# Designing a minibinder against a DUF1801 protein

The target is a DUF1801 domain-containing protein from Spirochaetia.

Target sequence: MKSLKSEIPDTTKKSIQEASAGIQKNLHKLRELVLEVASDPDIGGVEETLKWNAPSFIARSGKGTTLRLEHKESSFFLRVHCQSRVVDRFRTAGHPDFEFDGTRGLQFSATETLKGKDRIQGIKDFIRLALTYHSWK

Starting binder: MSEEEEILLVLRALGMNEGMSFEDALKSPKMRKMALAYYLEGKKKGGFEAMKRAYREDFDFAEEDLRRQ

Structure prediction before any mutation:
Amino acid sequence: MKSLKSEIPDTTKKSIQEASAGIQKNLHKLRELVLEVASDPDIGGVEETLKWNAPSFIARSGKGTTLRLEHKESSFFLRVHCQSRVVDRFRTAGHPDFEFDGTRGLQFSATETLKGKDRIQGIKDFIRLALTYHSWK
Amino acid sequence: MSEEEEILLVLRALGMNEGMSFEDALKSPKMRKMALAYYLEGKKKGGFEAMKRAYREDFDFAEEDLRRQ
């Protein structure tokens, strides 16, 4: 029986463990949001793996582009390939209060607590754009 | 394709040029070291063509970018 609640792969867990403790919590939260969006039957879940040493997600539907969780010393990121145009599409939807790493994705301060209805919905909207990429590009 | 061209293609597939051109990023010791490390890992895992298959989406982006004028 397939479970919609996926256990974190060991390789993803180890990759997240390389971050500082505060960032680890945030990366786990982002992963939970990815899984939540992916539970939509039209997306049908994600495959989790490492790509370029980063936890990566691709929609099982085949309609998406790859999402990655990345981190630096004082920041963490929800990233896509810089040539995908996901960031450009996300910006046209008028989401306030997001910082971007150019066209590579969303950037967050290491000290942020990911909370608030509008904040979480904006993150989910970005995730949905990536996971349904080929439906709108 | 030369080995240097393959390494440059890996750098493009990574999509992490830190705001400079990919040609300039290849001159960066940090960026070159990263691209080379991935390239050599790919050679251990079946070679450059196998690497391109494993990261097909990223290499498709890289090849499209290279074809631009």
């Amino acid at each position: 029986m397939k479970s919609l609640k996926s256990e974190i792969p060991d390789t993803t867990k180890k990759s997240i463990q390389e971050a500082s403790a505060g960032i680890q919590k945030n990366l786990h939260k982002l992963r939970e949001l990815v899984l939540e969006v992916a539970s939509d039957p039209d997306i049908g879940g994600v495959e989790e793996t490492l790509k370029w040493n980063a936890p990566s997600f691709i929609a099982r539907s085949g309609k998406g582009t790859t999402l990655r969780l990345e981190h630096k010393e004082s920041s963490f990121f929800l990233r896509v390939h810089c040539q995908s145009r996901v960031v450009d599409r996300f910006r046209t939807a008028g989401h306030p209060d997001f910082e971007f790493d150019g066209t590579r994705g969303l950037q967050f301060s290491a000290t942020e607590t990911l909370k608030g209805k509008d904040r979480i919905q904006g993150i989910k909207d970005f995730i949905r754009l990536a996971l349904t990429y080929h439906s709108w590009k | 394709m030369s080995e240097e061209e393959e390494i440059l293609l890996v750098l493009r597939a990574l999509g992490m040029n830190e705001g400079m051109s990919f040609e300039d990023a290849l001159k960066s010791p940090k960026m070159r070291k990263m691209a080379l490390a991935y390239y050599l890992e790919g050679k251990k895992k079946g070679g450059f063509e196998a690497m391109k298959r494993a990261y097909r989406e990223d290499f498709d982006f890289a090849e499209e970018d290279l074809r631009r004028q």

All structures and binding effects here are computed predictions, and none has been measured.

## Round 1

What does the binder swap D58->Q do in helix 4?

Prediction: It is predicted to impair binding, so the starting design remains the running best. D58 hydrogen-bonds to target W52 and rests against W52 and H81. Glutamine is longer and uncharged, which may disturb that fit in this design, although the variant cannot be placed reliably on the target.

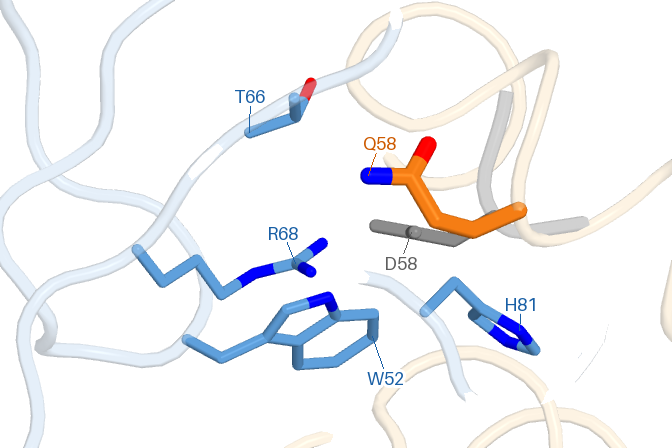
D58->Q overlaid on the earlier pose, with the old side chain gray, the new one orange, and target W52, T66, R68 and H81 blue. Here and below, any dashes link polar atoms that lie close in one sampled model; a bond that most other predictions lack is treated as absent in the text.

## Round 2

How does the binder fare with Y55->I, E57->R and D65->S, all in helix 4?

Prediction: It is a poorer predicted binder, with an uncertain pose. Beforehand, Y55 lies against target K51 and W52, E57 hydrogen-bonds to target T65 and T66, and D65 to target Q83. Removing the ring, reversing a charge or shortening the aspartate could each contribute.

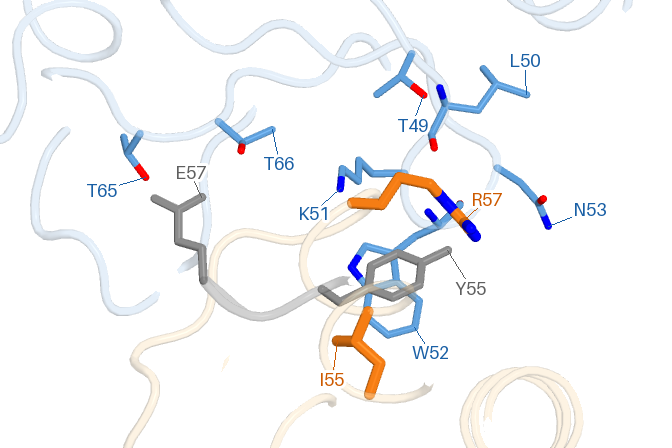
E57->R and Y55->I on the earlier pose, with target K51, W52, T65 and T66.

## Round 3

What if binder helix 4 takes D58->P and F59->K?

Prediction: The variant is predicted to bind more weakly. Both original residues touch target W52, and their replacements' contacts are unresolved. Proline may distort the helix, while lysine may bring an unwelcome charge beside the tryptophan.

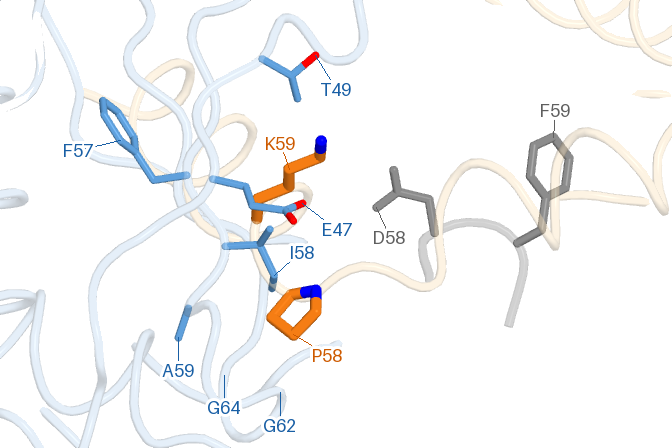
D58->P and F59->K on the earlier pose, with target E47, T49, F57 and I58.

## Round 4

How does the binder respond to D58->I?

Prediction: This swap is predicted to impair binding, and no dependable pose emerges. Isoleucine cannot reproduce the aspartate's hydrogen bond to target W52, and its branched shape may fit poorly beside target H81.

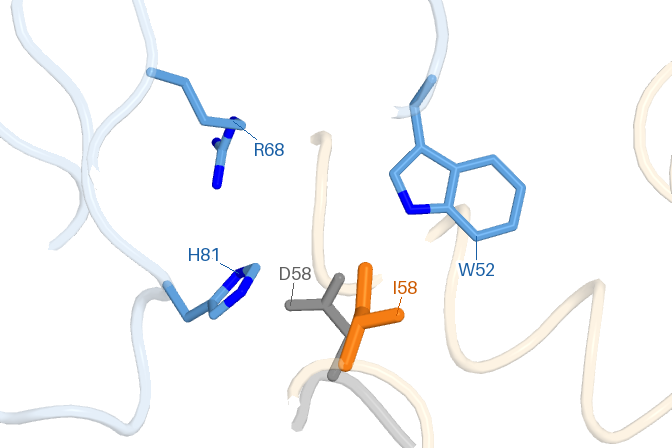
D58->I with target W52, R68 and H81.

## Round 5

What comes of combining E18->A, Y38->F and E57->L, in binder helices 1, 3 and 4?

Prediction: The result is a better predicted binder and becomes the running best. Position 18 only grazes target R104, before and after. F38 gives up the tyrosine's hydrogen bonds to target N53 and the W52 backbone, but nestles against both residues. L57 trades hydrogen bonds to target T65 and T66 for packing against target I58 and T65.

Elsewhere, binder N17 gains a backbone hydrogen bond with target R104, and binder Y55 bonds to the backbone of target W52. These gains may offset the losses, but no single swap can be credited.

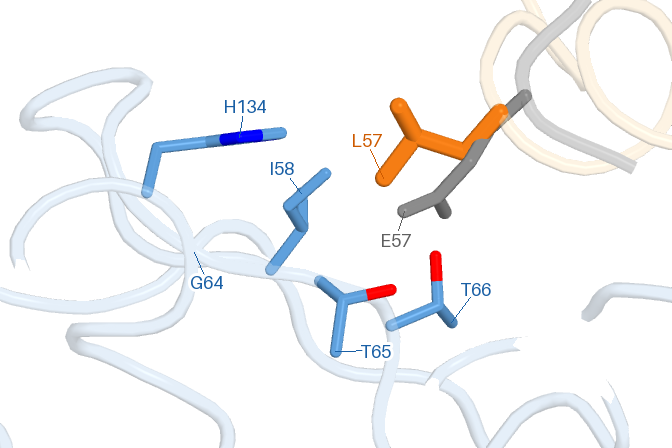
E57->L with target I58, T65 and T66.

## Round 6

What happens with A13->L in binder helix 1 and L57->Y in helix 4?

Prediction: The pair is predicted to impair binding severely. In the running best, A13 sits against target W52, and L57 against target I58 and T65. Both replacements are larger, so crowding is plausible, though there is no reliable pose to confirm it.

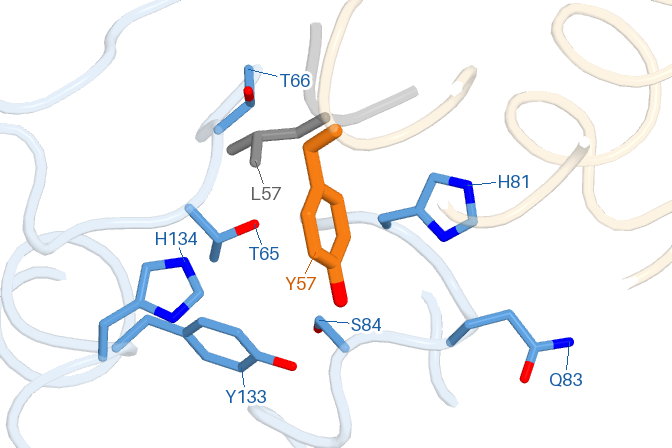
L57->Y on the earlier pose, with target T65, T66, Y133 and H134.

## Round 7

How do L14->R in binder helix 1 and D58->L in helix 4 perform?

Prediction: They give a far poorer predicted binder, whose placement is uncertain. L14 and D58 both contact target W52, and in the running best D58 also forms a salt bridge with target R68. The swaps remove that charge pair and make a nonpolar contact residue charged; either could matter.

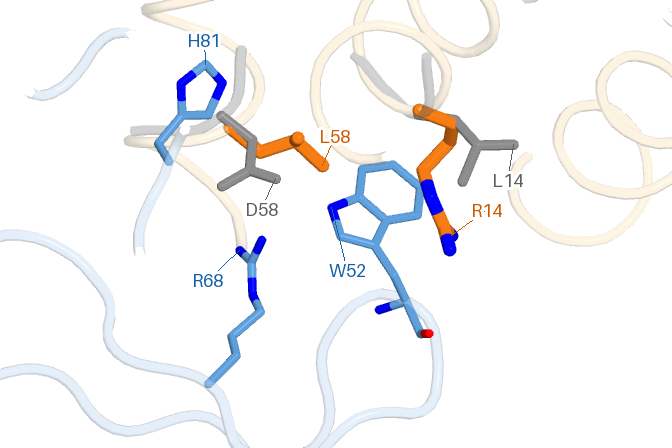
D58->L and L14->R on the earlier pose, with target W52, R68 and H81.

## Round 8

What is the effect of A13->P in binder helix 1?

Prediction: The design is predicted to bind much more weakly, with no settled pose. Alanine offers target W52 a small surface and favors a helix. Proline lacks the backbone hydrogen-bond donor and may bend the helix that supports this contact.

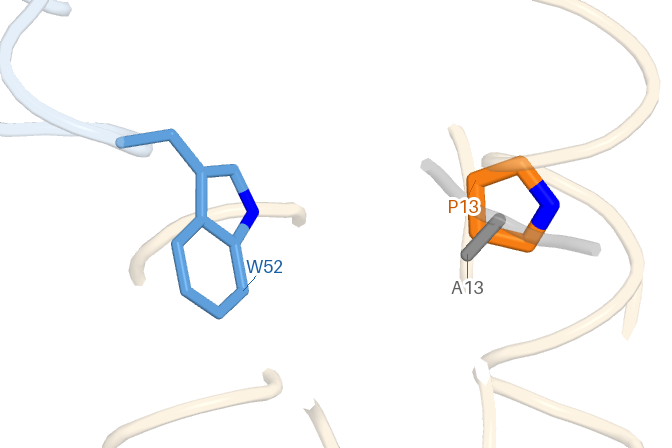
A13->P beside target W52.

## Round 9

What follows from F61->N in binder helix 4?

Prediction: This swap is predicted to impair binding greatly. F61 lies across target H81, Q83 and S84. The new contacts are unclear, but a small amide probably cannot cover that surface as a broad ring does, even though these target residues are polar.

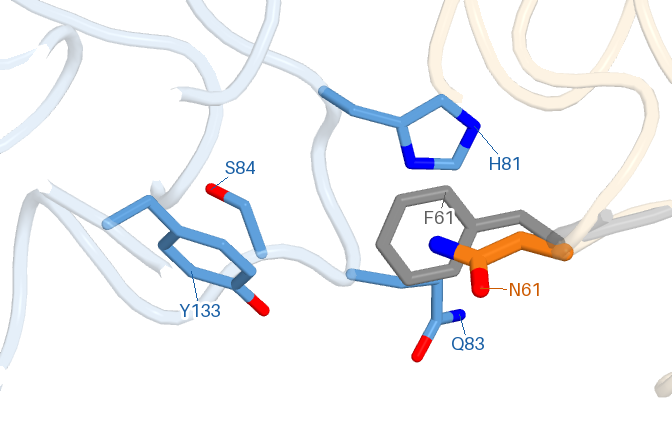
F61->N on the earlier pose, with target H81, Q83, S84 and Y133.

## Round 10

Does A18->L in binder helix 1 make a difference?

Prediction: The variant is a much poorer predicted binder and cannot be positioned with confidence. A18 only brushes target R104, so its contacts do not explain an effect this large.

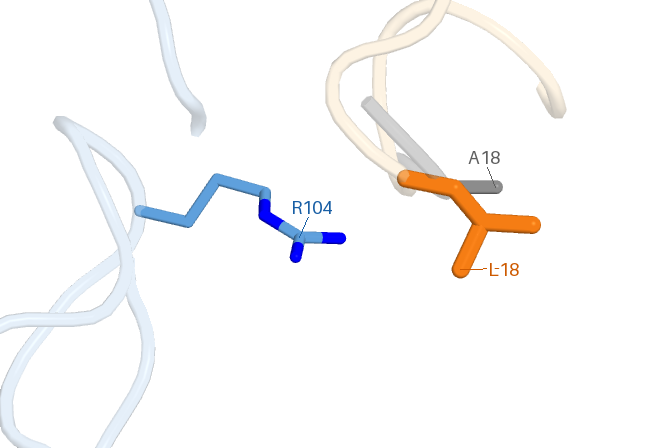
A18->L beside target R104.

## Round 11

What about A13->Y in binder helix 1 with R56->L in helix 4?

Prediction: This design is predicted to bind far more weakly, and its pose is unresolved. A13 touches target W52, whereas R56 has no consistent target partner. A bulky tyrosine may crowd the tryptophan, but an effect of the other swap cannot be excluded.

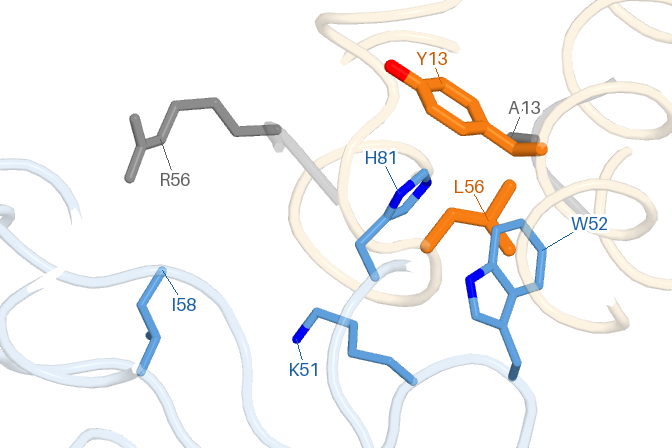
R56->L and A13->Y on the earlier pose, with target K51, W52, I58 and H81.

## Round 12

What happens when L57->E returns the starting residue to binder helix 4?

Prediction: The swap is predicted to improve binding greatly, giving a new running best that retains A18 and F38. Glutamate loses leucine's contact with target I58, still rests against T65, and restores hydrogen bonds to T65 and T66, including the T66 backbone. Their hydroxyl and backbone groups appear to suit a carboxylate. This suggests that round 5 gained despite its leucine.

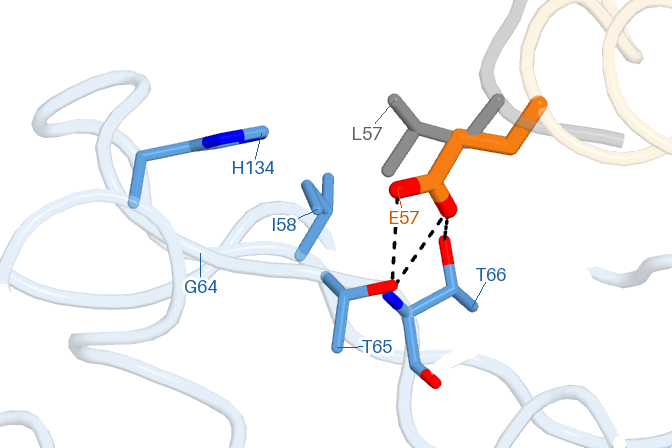
L57->E with target I58, T65 and T66.

## Round 13

How does the binder fare with M16->A in helix 1 and F38->E in helix 3?

Prediction: It is a far poorer predicted binder. M16 lies against target H81, C82 and Q83, while alanine scarcely reaches H81 and C82. E38 still contacts target W52 but loses N53. Binder Y55 also loses its bond to the target W52 backbone, although binder A18 gains a backbone hydrogen bond with target R104. Reduced packing and a charge beside the tryptophan may both be costly.

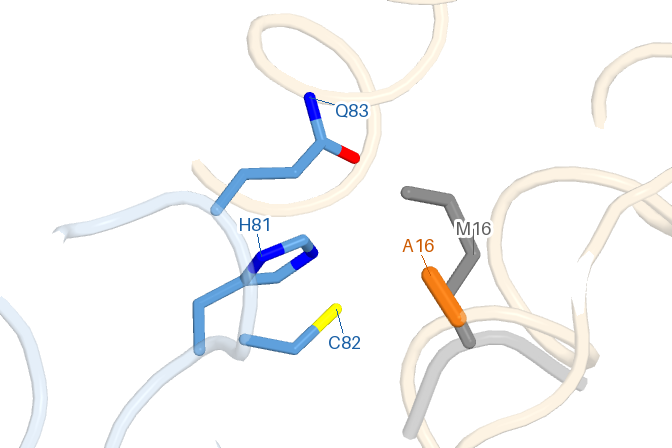
M16->A with target H81, C82 and Q83.

## Round 14

What do M51->F and D58->Q do together in binder helix 4?

Prediction: The design is predicted to bind more tightly, and both swaps join the running best. F51 presses against target W52, as methionine did. Q58 loses the hydrogen bond to target W52 and the salt bridge with R68, and only skims K51, W52 and T66. Binder A18 gains a backbone hydrogen bond with target R104.

Aromatic packing by F51 may outweigh those losses. However, D58->Q was tried alone only in the starting design, so the two contributions cannot be separated here.

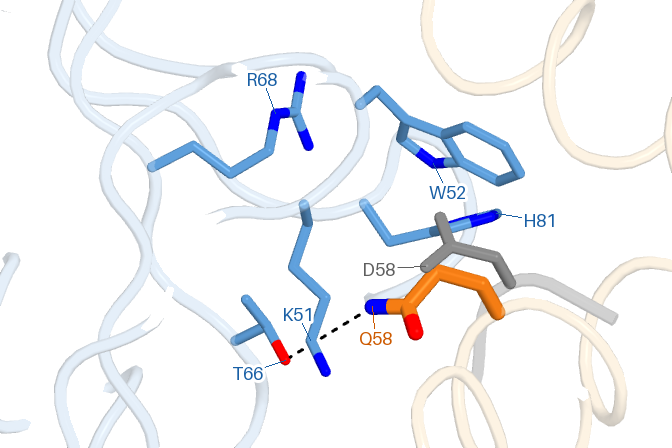
D58->Q with target K51, W52, T66, R68 and H81.

## Round 15

How does D65->N in helix 4 affect the binder?

Prediction: It is predicted to impair binding sharply, leaving no trustworthy pose. The swap removes a negative charge with little change in size. In the running best, D65 makes only glancing contact with target Q83, which does not account for the result.

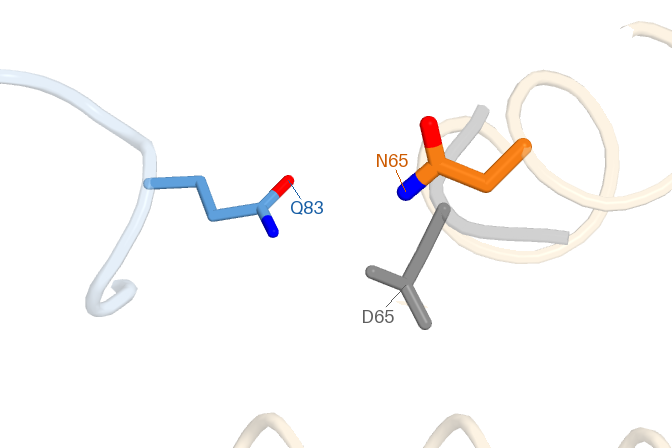
D65->N on the earlier pose, beside target Q83.

## Round 16

What results from Y55->N and F61->L in binder helix 4?

Prediction: The variant is predicted to bind much more weakly, and its contacts are uncertain. Y55 rests against target K51 and W52 and bonds to the W52 backbone, while F61 covers target H81, Q83 and S84. Losing either ring could leave too little surface in contact.

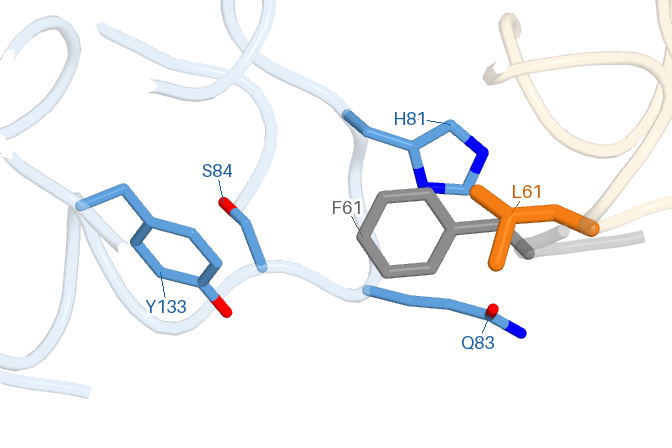
F61->L with target H81, Q83, S84 and Y133.

## The overall best

The round 14 design is a far better predicted binder than the start, and its interface is modelled with confidence. It carries E18->A, Y38->F, M51->F and D58->Q.

Final binder: MSEEEEILLVLRALGMNAGMSFEDALKSPKMRKMALAFYLEGKKKGGFEAFKRAYREQFDFAEEDLRRQ

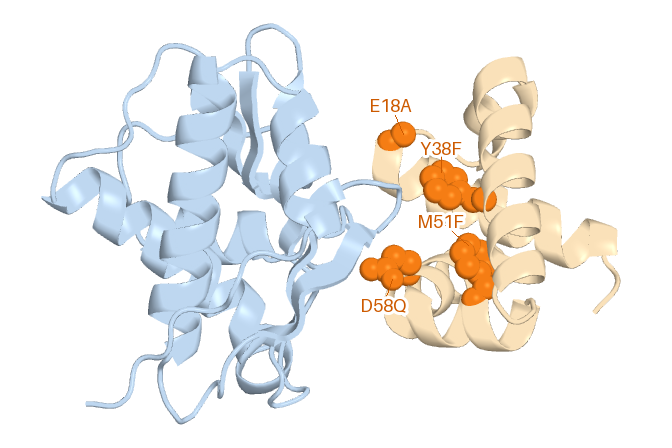
The final complex, with the target pale blue, the binder pale orange and side chains that differ from the start as orange spheres.

## What this target wants

The predictions favor surrounding target W52 with mostly nonpolar side chains: binder V10, a small A13 and L14, plus aromatic F38, F51 and Y55. A second patch, around target H81 and Q83, appears to suit the long side chain of binder M16 and the ring of F61.

The clearest polar preference is glutamate at binder position 57, hydrogen-bonded to target T65 and T66. Binder N17 also bonds to target R68, and backbone hydrogen bonds link binder N17 and A18 to target R104, and binder A54 to target K51.

On the binder, the predictions disfavor proline at 13, leucine at 18 or 57, isoleucine at 58, and asparagine at 61 or 65. Glutamine at 58 appears in an improved design only alongside F51. Combined swaps suggest, less certainly, avoiding bulk at 13, charges at 14, 38 or 59, and smaller side chains at 16 or 55.